# Mutational analysis of a minibinder against proteasome assembly chaperone 3

The target was proteasome assembly chaperone 3 from Chlamydomonadales, possibly a single domain of it.

Target sequence: MEAAEAPGAPSGFPVRNRIFARLINGVTTNFVWNLYLDHLLLIITQIGTVGTVISARQDATFDGRTTFSTSVVLGKRDDPPLELAARQLVQALGELGHSKPITLCLGLRELTPPAVRELVAAVRQDNAWS

Starting binder sequence: MVEIGGLKIEEIGEEVIKSEDDGALKIYRIKAEYKNKIYYANAFVDDENGEVILAIASDEKGYLLPMVILKVKDLEDLYEKILEEIKKIN

The predicted pose of the binder on its target:
């Protein structure tokens, strides 16, 4: 599987951007990372559109434990497989060091457990600031 | 370059993300100036119908403005909404 090279913001530009593609469960999946100083925008799409827009914010930290609250801002609200995928992605991002608010946009065709596992793995591996 | 109500807008970049089966998403990078302050926005546009699905903006340093613009008809409407929101913070 080959990830396409993506343009990035040069040093001094206020918003860093990374765009690339990978195959997830056999489907071409585009990742758009926009890193603001106080916010992360991540778009993951297999359908050529933004899809469902999900807002995630870190809850108050209790004894070193960090959790996120998620809510659907735009799109289908009662979609348990998508909501589970979103929570797992946000959890992975938090474990990678993202503590700032996240806007997660998911335009995904089919969310089987194997596809979700591949998606989370890709996010961990292709982290834009690593 | 577009000027509207004291807002100067320049598209400074464009990316296209294609799906073989479902059309394309255009990503516009926008520089806006109002009262000598610089702002940047990303607009995510459905290439088939021109709708701006999502737009997010920051100040010159990269701090997110308190605006998230969803589902406006086109870029012209987006620019009017950006002006409206920037006026609120000035």
């Amino acid at each position: 599987m080959e990830a396409a090279e993506a343009p990035g913001a040069p040093s001094g530009f206020p918003v860093r951007n990374r765009i690339f593609a990978r195959l997830i469960n056999g489907v071409t999946t585009n990742f758009v990372w926009n890193l603001y100083l106080d916010h992360l925008l991540l778009i993951i799409t297999q359908i050529g559109t933004v899809g469902t827009v999900i807002s995630a914010r870190q809850d108050a930290t209790f004894d070193g434990r960090t959790t996120f609250s998620t809510s659907v801002v735009l799109g289908k609200r009662d979609d348990p497989p998508l909501e589970l995928a979103a929570r797992q992605l946000v959890q992975a991002l938090g474990e990678l060091g993202h503590s700032k608010p996240i806007t997660l946009c998911l335009g995904l065709r089919e969310l089987t457990p194997p596809a979700v596992r591949e998606l989370v793995a890709a996010v961990r591996q292709d982290n834009a600031w690593s | 370059m577009v000027e509207i109500g004291g807002l100067k807008i320049e598209e400074i970049g464009e990316e296209v993300i294609k799906s073989e089966d479902d059309g394309a998403l255009k990503i516009y990078r926008i520089k806006a100036e109002y009262k000598n302050k610089i702002y940047y926005a990303n607009a995510f546009v459905d290439d088939e119908n021109g709708e701006v699905i999502l737009a997010i903006a920051s100040d010159e340093k990269g701090y997110l403005l308190p605006m998230v613009i969803l589902k406006v008809k086109d870029l012209e409407d987006l620019y009017e909404k950006i002006l409206e929101e920037i006026k609120k913070i000035n």

All structures and outcomes below were computed by a prediction model, not measured in the laboratory.

## Binder loops and strand 5

Design 1 examined Ser19Trp with Glu60Val, and predicted binding was diminished. Binder Ser19 had rested against target Ile47, whereas the tryptophan spread across target Asn30 and Thr45 through Gly48. Val60 lacked the glutamate's faint contact with target Pro14. Other contacts shifted, and binder Ile56 stopped packing against target Tyr36. The bulky indole may have disturbed the fit, but neither mutation was tested alone.

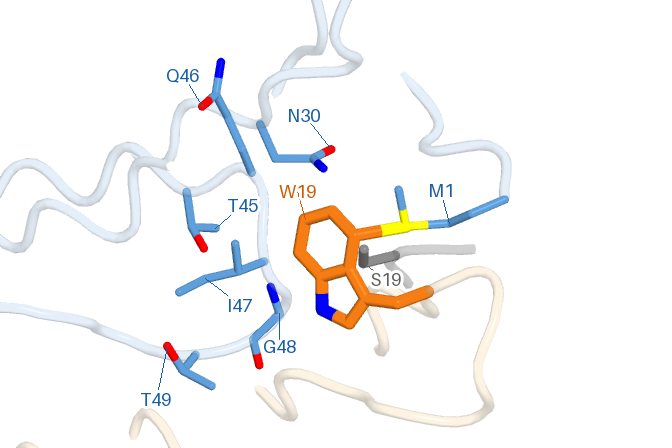
Ser19Trp near target Asn30 and Thr45 through Thr49, with the old side chain gray, the new one orange and target residues blue. Here and below, any dashes link polar atoms that lie close in one sampled model; some don't hold up in repeat predictions, and the text doesn't count them.

Design 2, bearing Met67Glu, outperformed the starting binder in the predictions and became the current lead. Neither side chain at this loop position touched the target consistently. Binder Leu54 gained contact with target Leu41, while binder Glu15 lost its packing against target Ile19. These indirect changes did not clearly explain the gain.

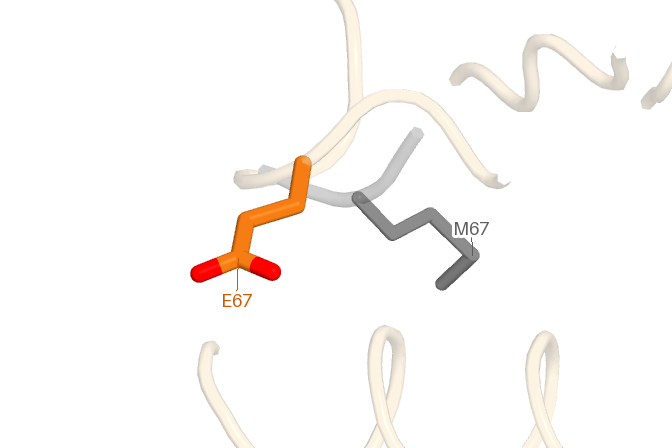
Met67Glu, with no target residue close enough to be drawn.

Introduced into the current lead, Ile56Phe (design 3) left modelled binding about the same. The isoleucine on strand 5 had lain against target Tyr36 and Leu41. The phenyl ring kept both and also reached His39 and Thr103, but binder Leu54 lost target Leu41. The site apparently had room for a larger hydrophobic group without rewarding it.

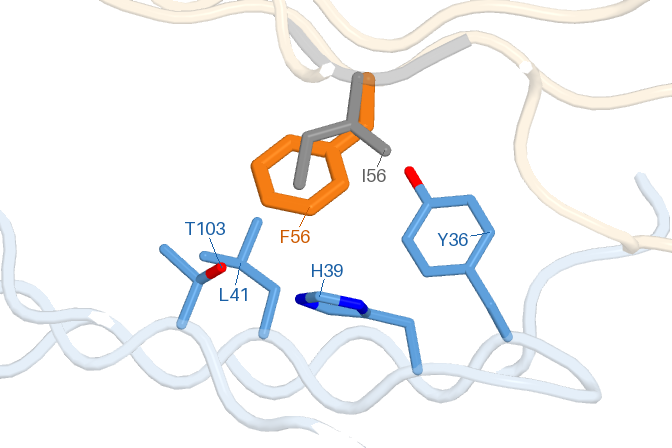
Ile56Phe beside target Tyr36, His39, Leu41 and Thr103.

In design 4, Ser19Asn seemed neutral for predicted binding. The serine's contact with target Ile47 disappeared, and the asparagine found no stable partner, suggesting that this small contact contributed little. The current lead kept its serine.

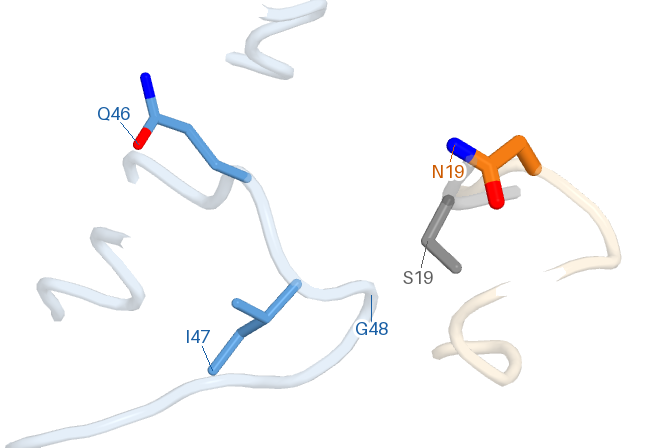
Ser19Asn near target Gln46, Ile47 and Gly48.

## The surfaces around target Asn30 and Leu41

With Ile17Lys in place, design 5 was expected to bind far worse than the current lead. The isoleucine on binder strand 2 had packed against target Ile19 and Asn30. With lysine, the binder could not be placed reliably on the target, so no new contacts could be assigned. Burying a charged amine against a partly hydrophobic surface was a plausible cause.

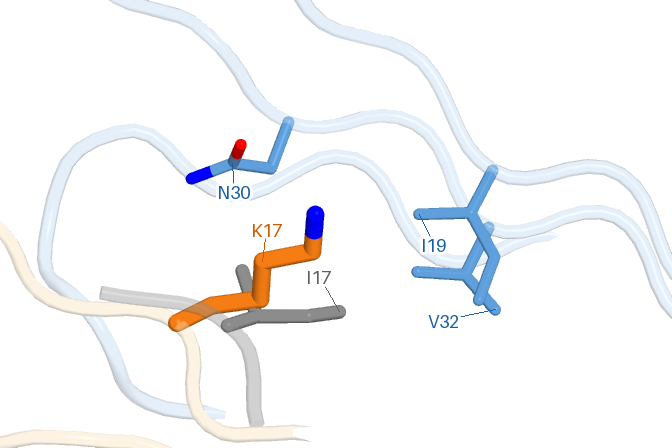
Ile17Lys with target Ile19, Asn30 and Val32.

Design 6 tested Glu20Asn, which had little effect on predicted binding and was not retained. The glutamate had formed a hydrogen bond to the backbone of target Thr28. The asparagine also hydrogen-bonded to Thr28 and lay against it, so a polar group appeared sufficient here without a negative charge.

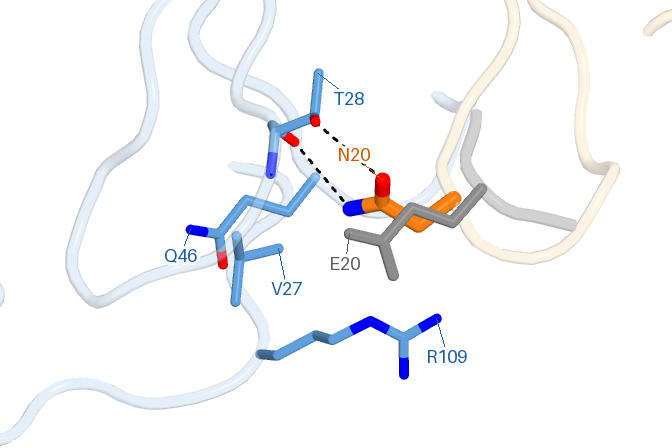
Glu20Asn near target Val27, Thr28, Gln46 and Arg109.

The binder carrying Lys18Arg and Leu54Ile (design 7) fell below the current lead in the predictions. The backbone hydrogen bond from binder Lys18 to target Asn30 gave way to a marginal contact. Leu54 had packed against target Leu41, whereas Ile54 only grazed it and the nearby Val50, Val53, Thr103 and Cys105. Branching closer to the backbone may have suited this site less well, though either mutation could have been responsible.

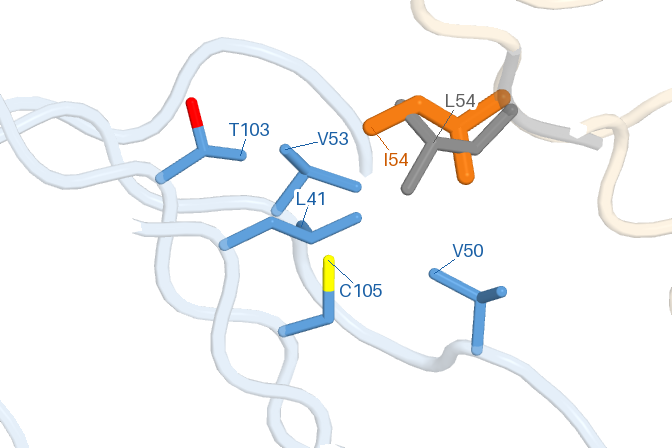
Leu54Ile among target Leu41, Val50, Val53, Thr103 and Cys105.

Added to the current lead, Ile17Leu and Leu64Arg (design 8) boosted modelled binding, and both were carried forward alongside Glu67. Leu17 preserved the packing against target Ile19 and Asn30. Arg64 kept the backbone hydrogen bond to target Asp38 and the contact with His39, giving up Tyr36 but adding a hydrogen bond to His39. Binder Phe44 and Ile53 gained target Val32 and Thr49, respectively, and binder Ile56 formed a backbone hydrogen bond to target Tyr36. The binder may have seated more closely overall, but neither mutation could be credited separately.

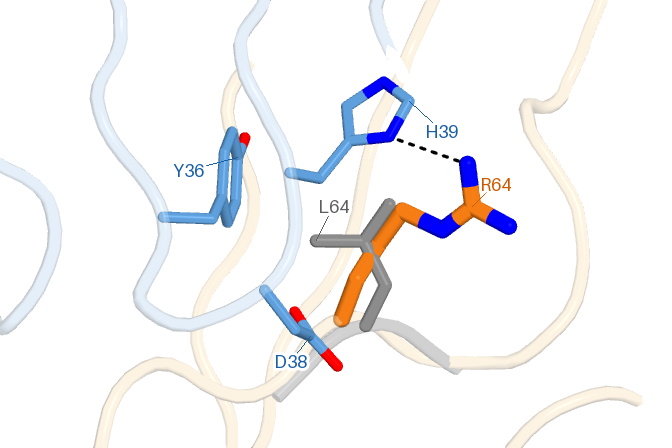
Leu64Arg beside target Tyr36, Asp38 and His39.

## The target's Phe13 loop and binder strand 5

In design 9, Arg29Gln with Ala41Val appeared to hurt predicted binding. The shorter glutamine stayed against target Phe13 but lost the arginine's hydrogen bond to target Asn17. Binder Val41, like the alanine, only brushed Phe13. The Phe44 contact and Ile56 hydrogen bond gained in design 8 also vanished. Arginine's reach may have mattered, although the valine could have contributed.

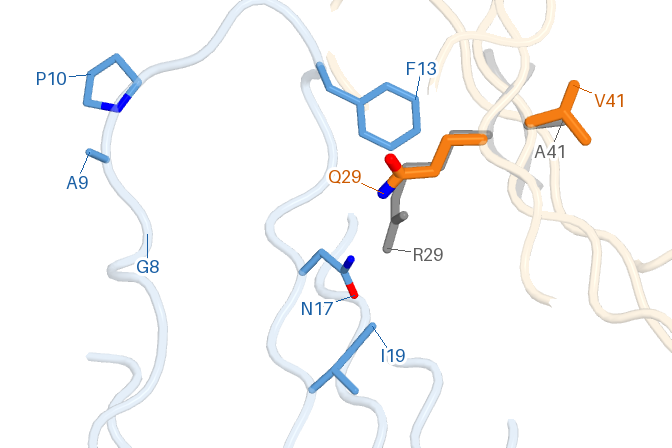
Arg29Gln and Ala41Val near target Pro10, Phe13, Asn17 and Ile19.

With Gly50Pro, design 10 was computed to bind less well than the current lead. Neither residue engaged the target steadily. Binder Asp21 and Asp46 gained contacts with target Arg109 and Thr49, but binder Leu25, Asn42 and Phe44 lost theirs with target Val50, Tyr36 and Val32, respectively. Replacing flexible glycine with rigid proline may have distorted the start of strand 5.

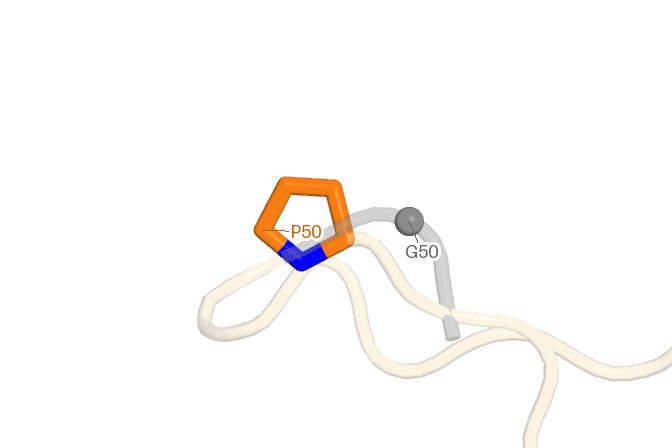
Gly50Pro, with no target residue near enough to be shown.

Design 11 examined Arg29Gln with Ile56Asn, and predicted binding was greatly diminished. Gln29 touched target Pro10 and Phe13 but again lacked the bond to Asn17. Asn56 retained its backbone hydrogen bond and packing with target Tyr36, yet lost Leu41. Binder Glu20 and Asn42 also lost hydrogen bonds. The drop exceeded that of design 9, which shared Gln29, suggesting that a polar amide was poorly suited to the hydrophobic site at position 56.

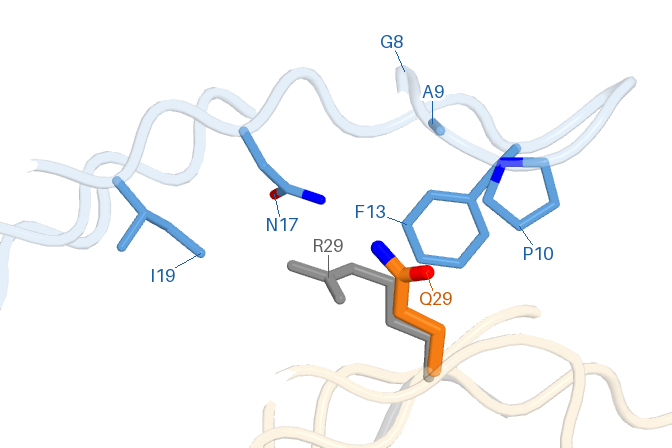
Arg29Gln near target Pro10, Phe13, Asn17 and Ile19.

Design 12, bearing Asp59Leu, fell far short of the current lead in the predictions. The aspartate had only skimmed target Pro14, while the leucine packed against it and the whole binder shifted. New contacts formed, but binder Leu25, Phe44 and Ile53 parted from target Val50, Val32 and Thr49, respectively. A local hydrophobic contact seemed to have come at the expense of the wider fit.

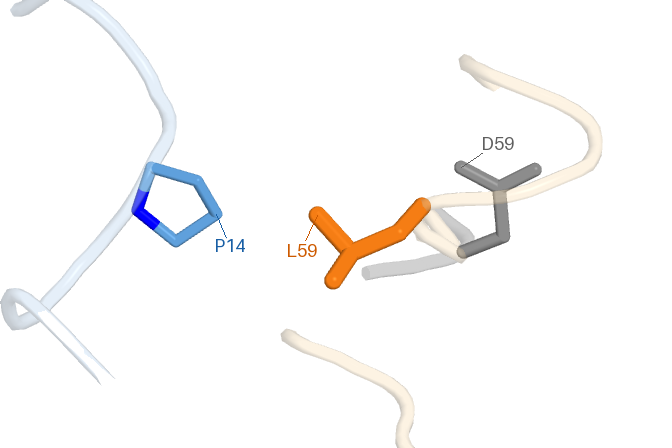
Asp59Leu beside target Pro14.

## The flanks and center of the binder sheet

Placed in the current lead, Lys18His (design 13) did not appreciably alter modelled binding. Histidine kept the hydrogen bond to target Asn30. That bond came from the binder's backbone, which probably explained why a different side chain was tolerated.

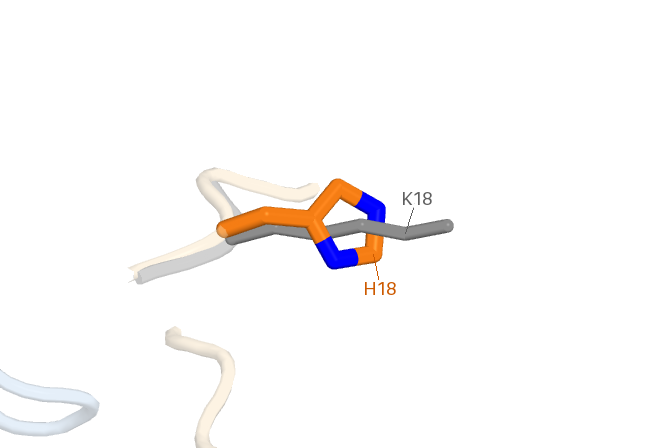
Lys18His, with no target residue close enough to be drawn.

In design 14, Glu48Lys with Arg64Leu looked neutral for predicted binding. Binder position 48 made no lasting target contact with either charge. The restored Leu64 regained target Tyr36 and kept the backbone bond to Asp38, but lost the hydrogen bond to His39. Binder Phe44, Ile53 and Leu54 also shed contacts. Arginine thus seemed dispensable, hinting that Leu17 had mattered in design 8, although Glu48Lys confounded the comparison. The current lead kept Glu48 and Arg64.

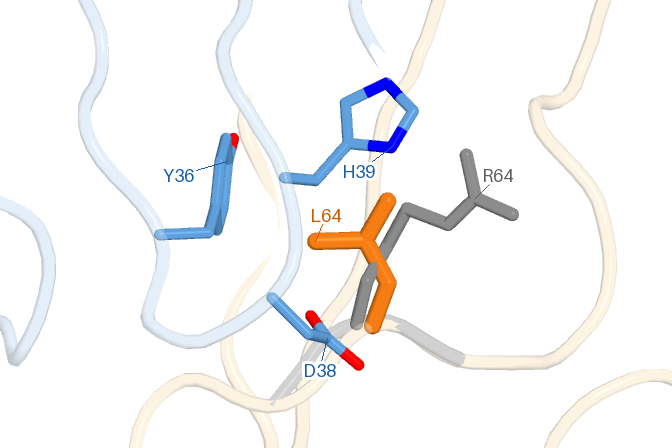
Arg64Leu beside target Tyr36, Asp38 and His39.

With Glu15Arg and Asp22Leu, design 15 was expected to bind more weakly. Arg15 lay against target Ile19, which the glutamate had only grazed, and Leu22 reached target Ile47, where the aspartate had no steady partner. However, binder Ser19 lost Ile47, binder Glu20 lost its bond to the target Thr28 backbone, and binder Ile53 lost target Thr49. The new contacts may have displaced existing ones, with neither mutation isolated as the cause.

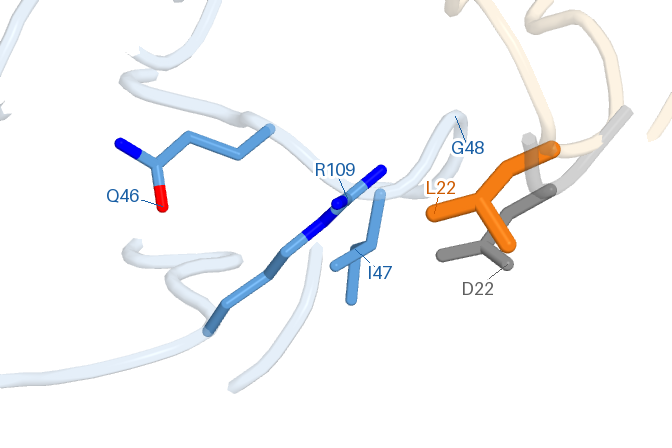
Asp22Leu near target Gln46, Ile47, Gly48 and Arg109.

Design 16 tested Ile56Leu with Glu60Leu, which reduced predicted binding. Leu56 still packed against target Tyr36 and Leu41, but hydrogen bonds to Tyr36 from both its own backbone and binder Asn42 were lost. Leu60 remained as peripheral to target Pro14 as the glutamate had been. As in design 1, a hydrophobic residue at position 60 accompanied a decline, but its role could not be separated.

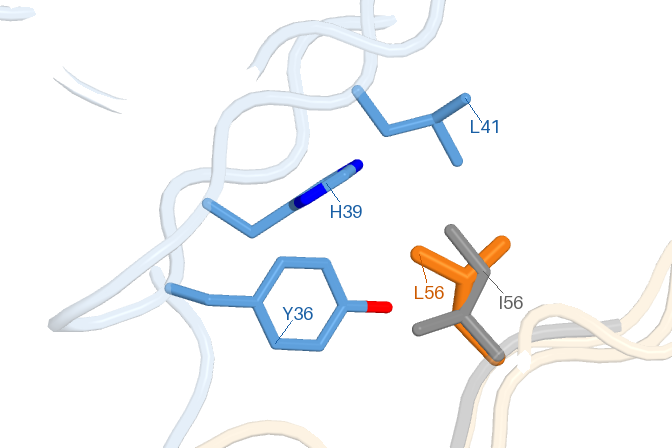
Ile56Leu beside target Tyr36, His39 and Leu41.

The binder carrying Ile56Met (design 17) performed like the current lead in the predictions and was not adopted. Methionine kept the backbone bond to target Tyr36 and the packing against Tyr36 and Leu41, while extending to His39 and Thr103. Binder Arg64 gained target Tyr36, but binder Asn42 lost its bond to that residue and binder Leu70 lost target Val73. As with phenylalanine, extra reach brought no net benefit.

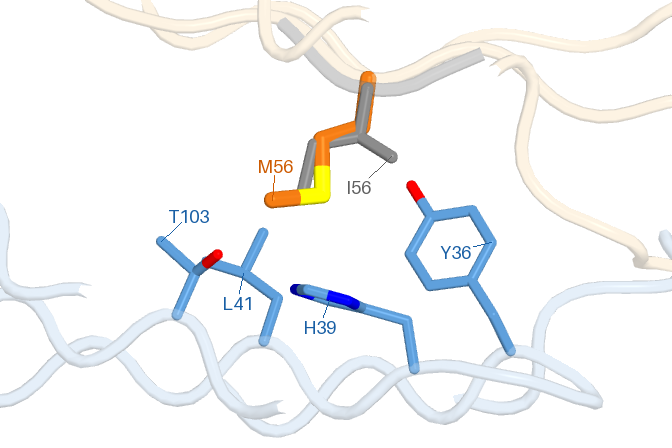
Ile56Met beside target Tyr36, His39, Leu41 and Thr103.

Introduced into the current lead, Glu15Pro (design 18) severely impaired modelled binding. The glutamate's slight contact with target Ile19 disappeared. Further along the binder, Lys18 lost its backbone bond to target Asn30 and Glu20 lost its hydrogen bonds to target Thr28, despite some new contacts elsewhere. Proline has no backbone amide hydrogen and fits poorly in strands, so it probably deformed strand 2.

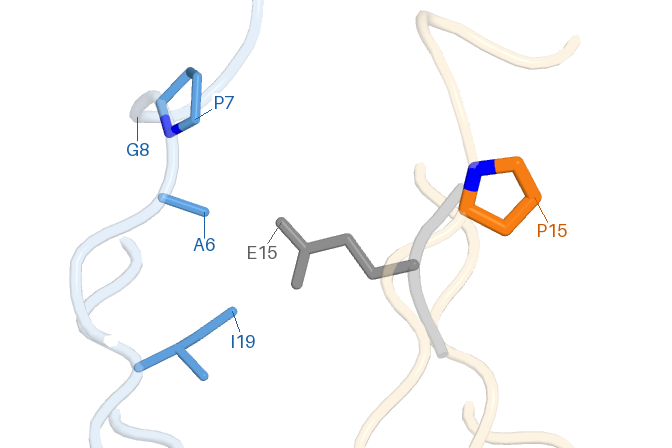
Glu15Pro near target Ala6, Pro7, Gly8 and Ile19.

In design 19, Asp22Glu seemed to make little difference to predicted binding and was not kept. Asp22 had formed a salt bridge with target Arg109 in the starting binder, but had no consistent partner in the current lead. The longer glutamate found none either.

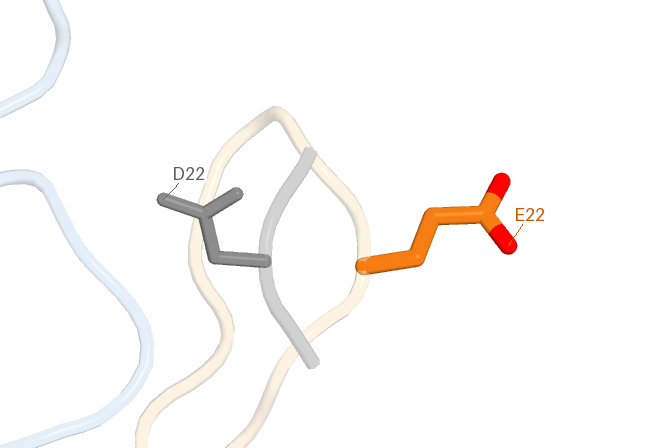
Asp22Glu, with the old binder laid onto the new pose and no target residue close enough to be drawn.

## The interface as a whole

The best binder overall was design 8, which combined Ile17Leu, Leu64Arg and Met67Glu. It was predicted to bind far better than the starting binder, with a confidently modelled interface.

Final binder sequence: MVEIGGLKIEEIGEEVLKSEDDGALKIYRIKAEYKNKIYYANAFVDDENGEVILAIASDEKGYRLPEVILKVKDLEDLYEKILEEIKKIN

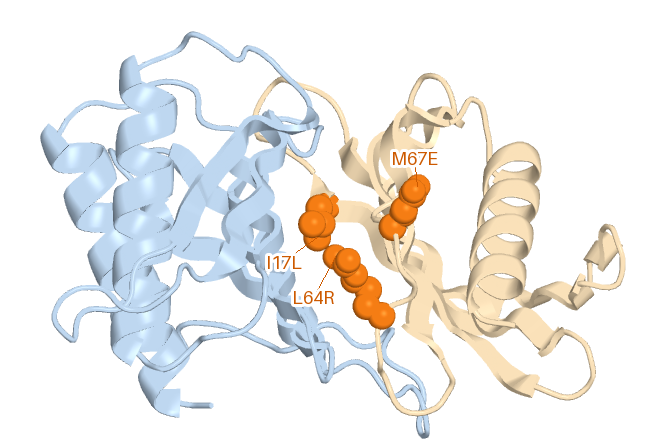
The final complex, with the target pale blue, the binder pale orange and the side chains that differ from the start as orange spheres.

The predictions favored a hydrophobic center. Binder Phe44, Leu54 and Ile56 covered target Val32, Tyr36, Leu41 and Ile43, while binder Leu25, Ile53 and Leu70 covered target Thr49, Val50, Val53, Val73 and Leu74. Position 56 accepted isoleucine, phenylalanine or methionine, but paired mutations containing asparagine or leucine there fared worse. Position 17 favored an aliphatic side chain against target Ile19 and Asn30, and did not tolerate lysine.

Around this center, the favored binders placed Tyr40 and Arg29 against target Phe13, with the arginine reaching target Asn17, and a polar residue at position 20 to bond with target Thr28. Backbone hydrogen bonds from binder positions 18, 56, 62 and 64 engaged target Asn30, Tyr36, Leu37 and Asp38, respectively. Position 18 accepted lysine or histidine, and position 64 arginine or leucine. Glutamate was preferred to methionine at position 67 despite making no steady contact.

The predictions disfavored proline at binder positions 15 and 50 and leucine at 59. Less certainly, because the mutations came in pairs, they also disfavored tryptophan at 19, glutamine at 29 and hydrophobic residues at 22 or 60. Preserving the existing packing and backbone hydrogen bonds generally served better than adding hydrophobic contacts at the rim.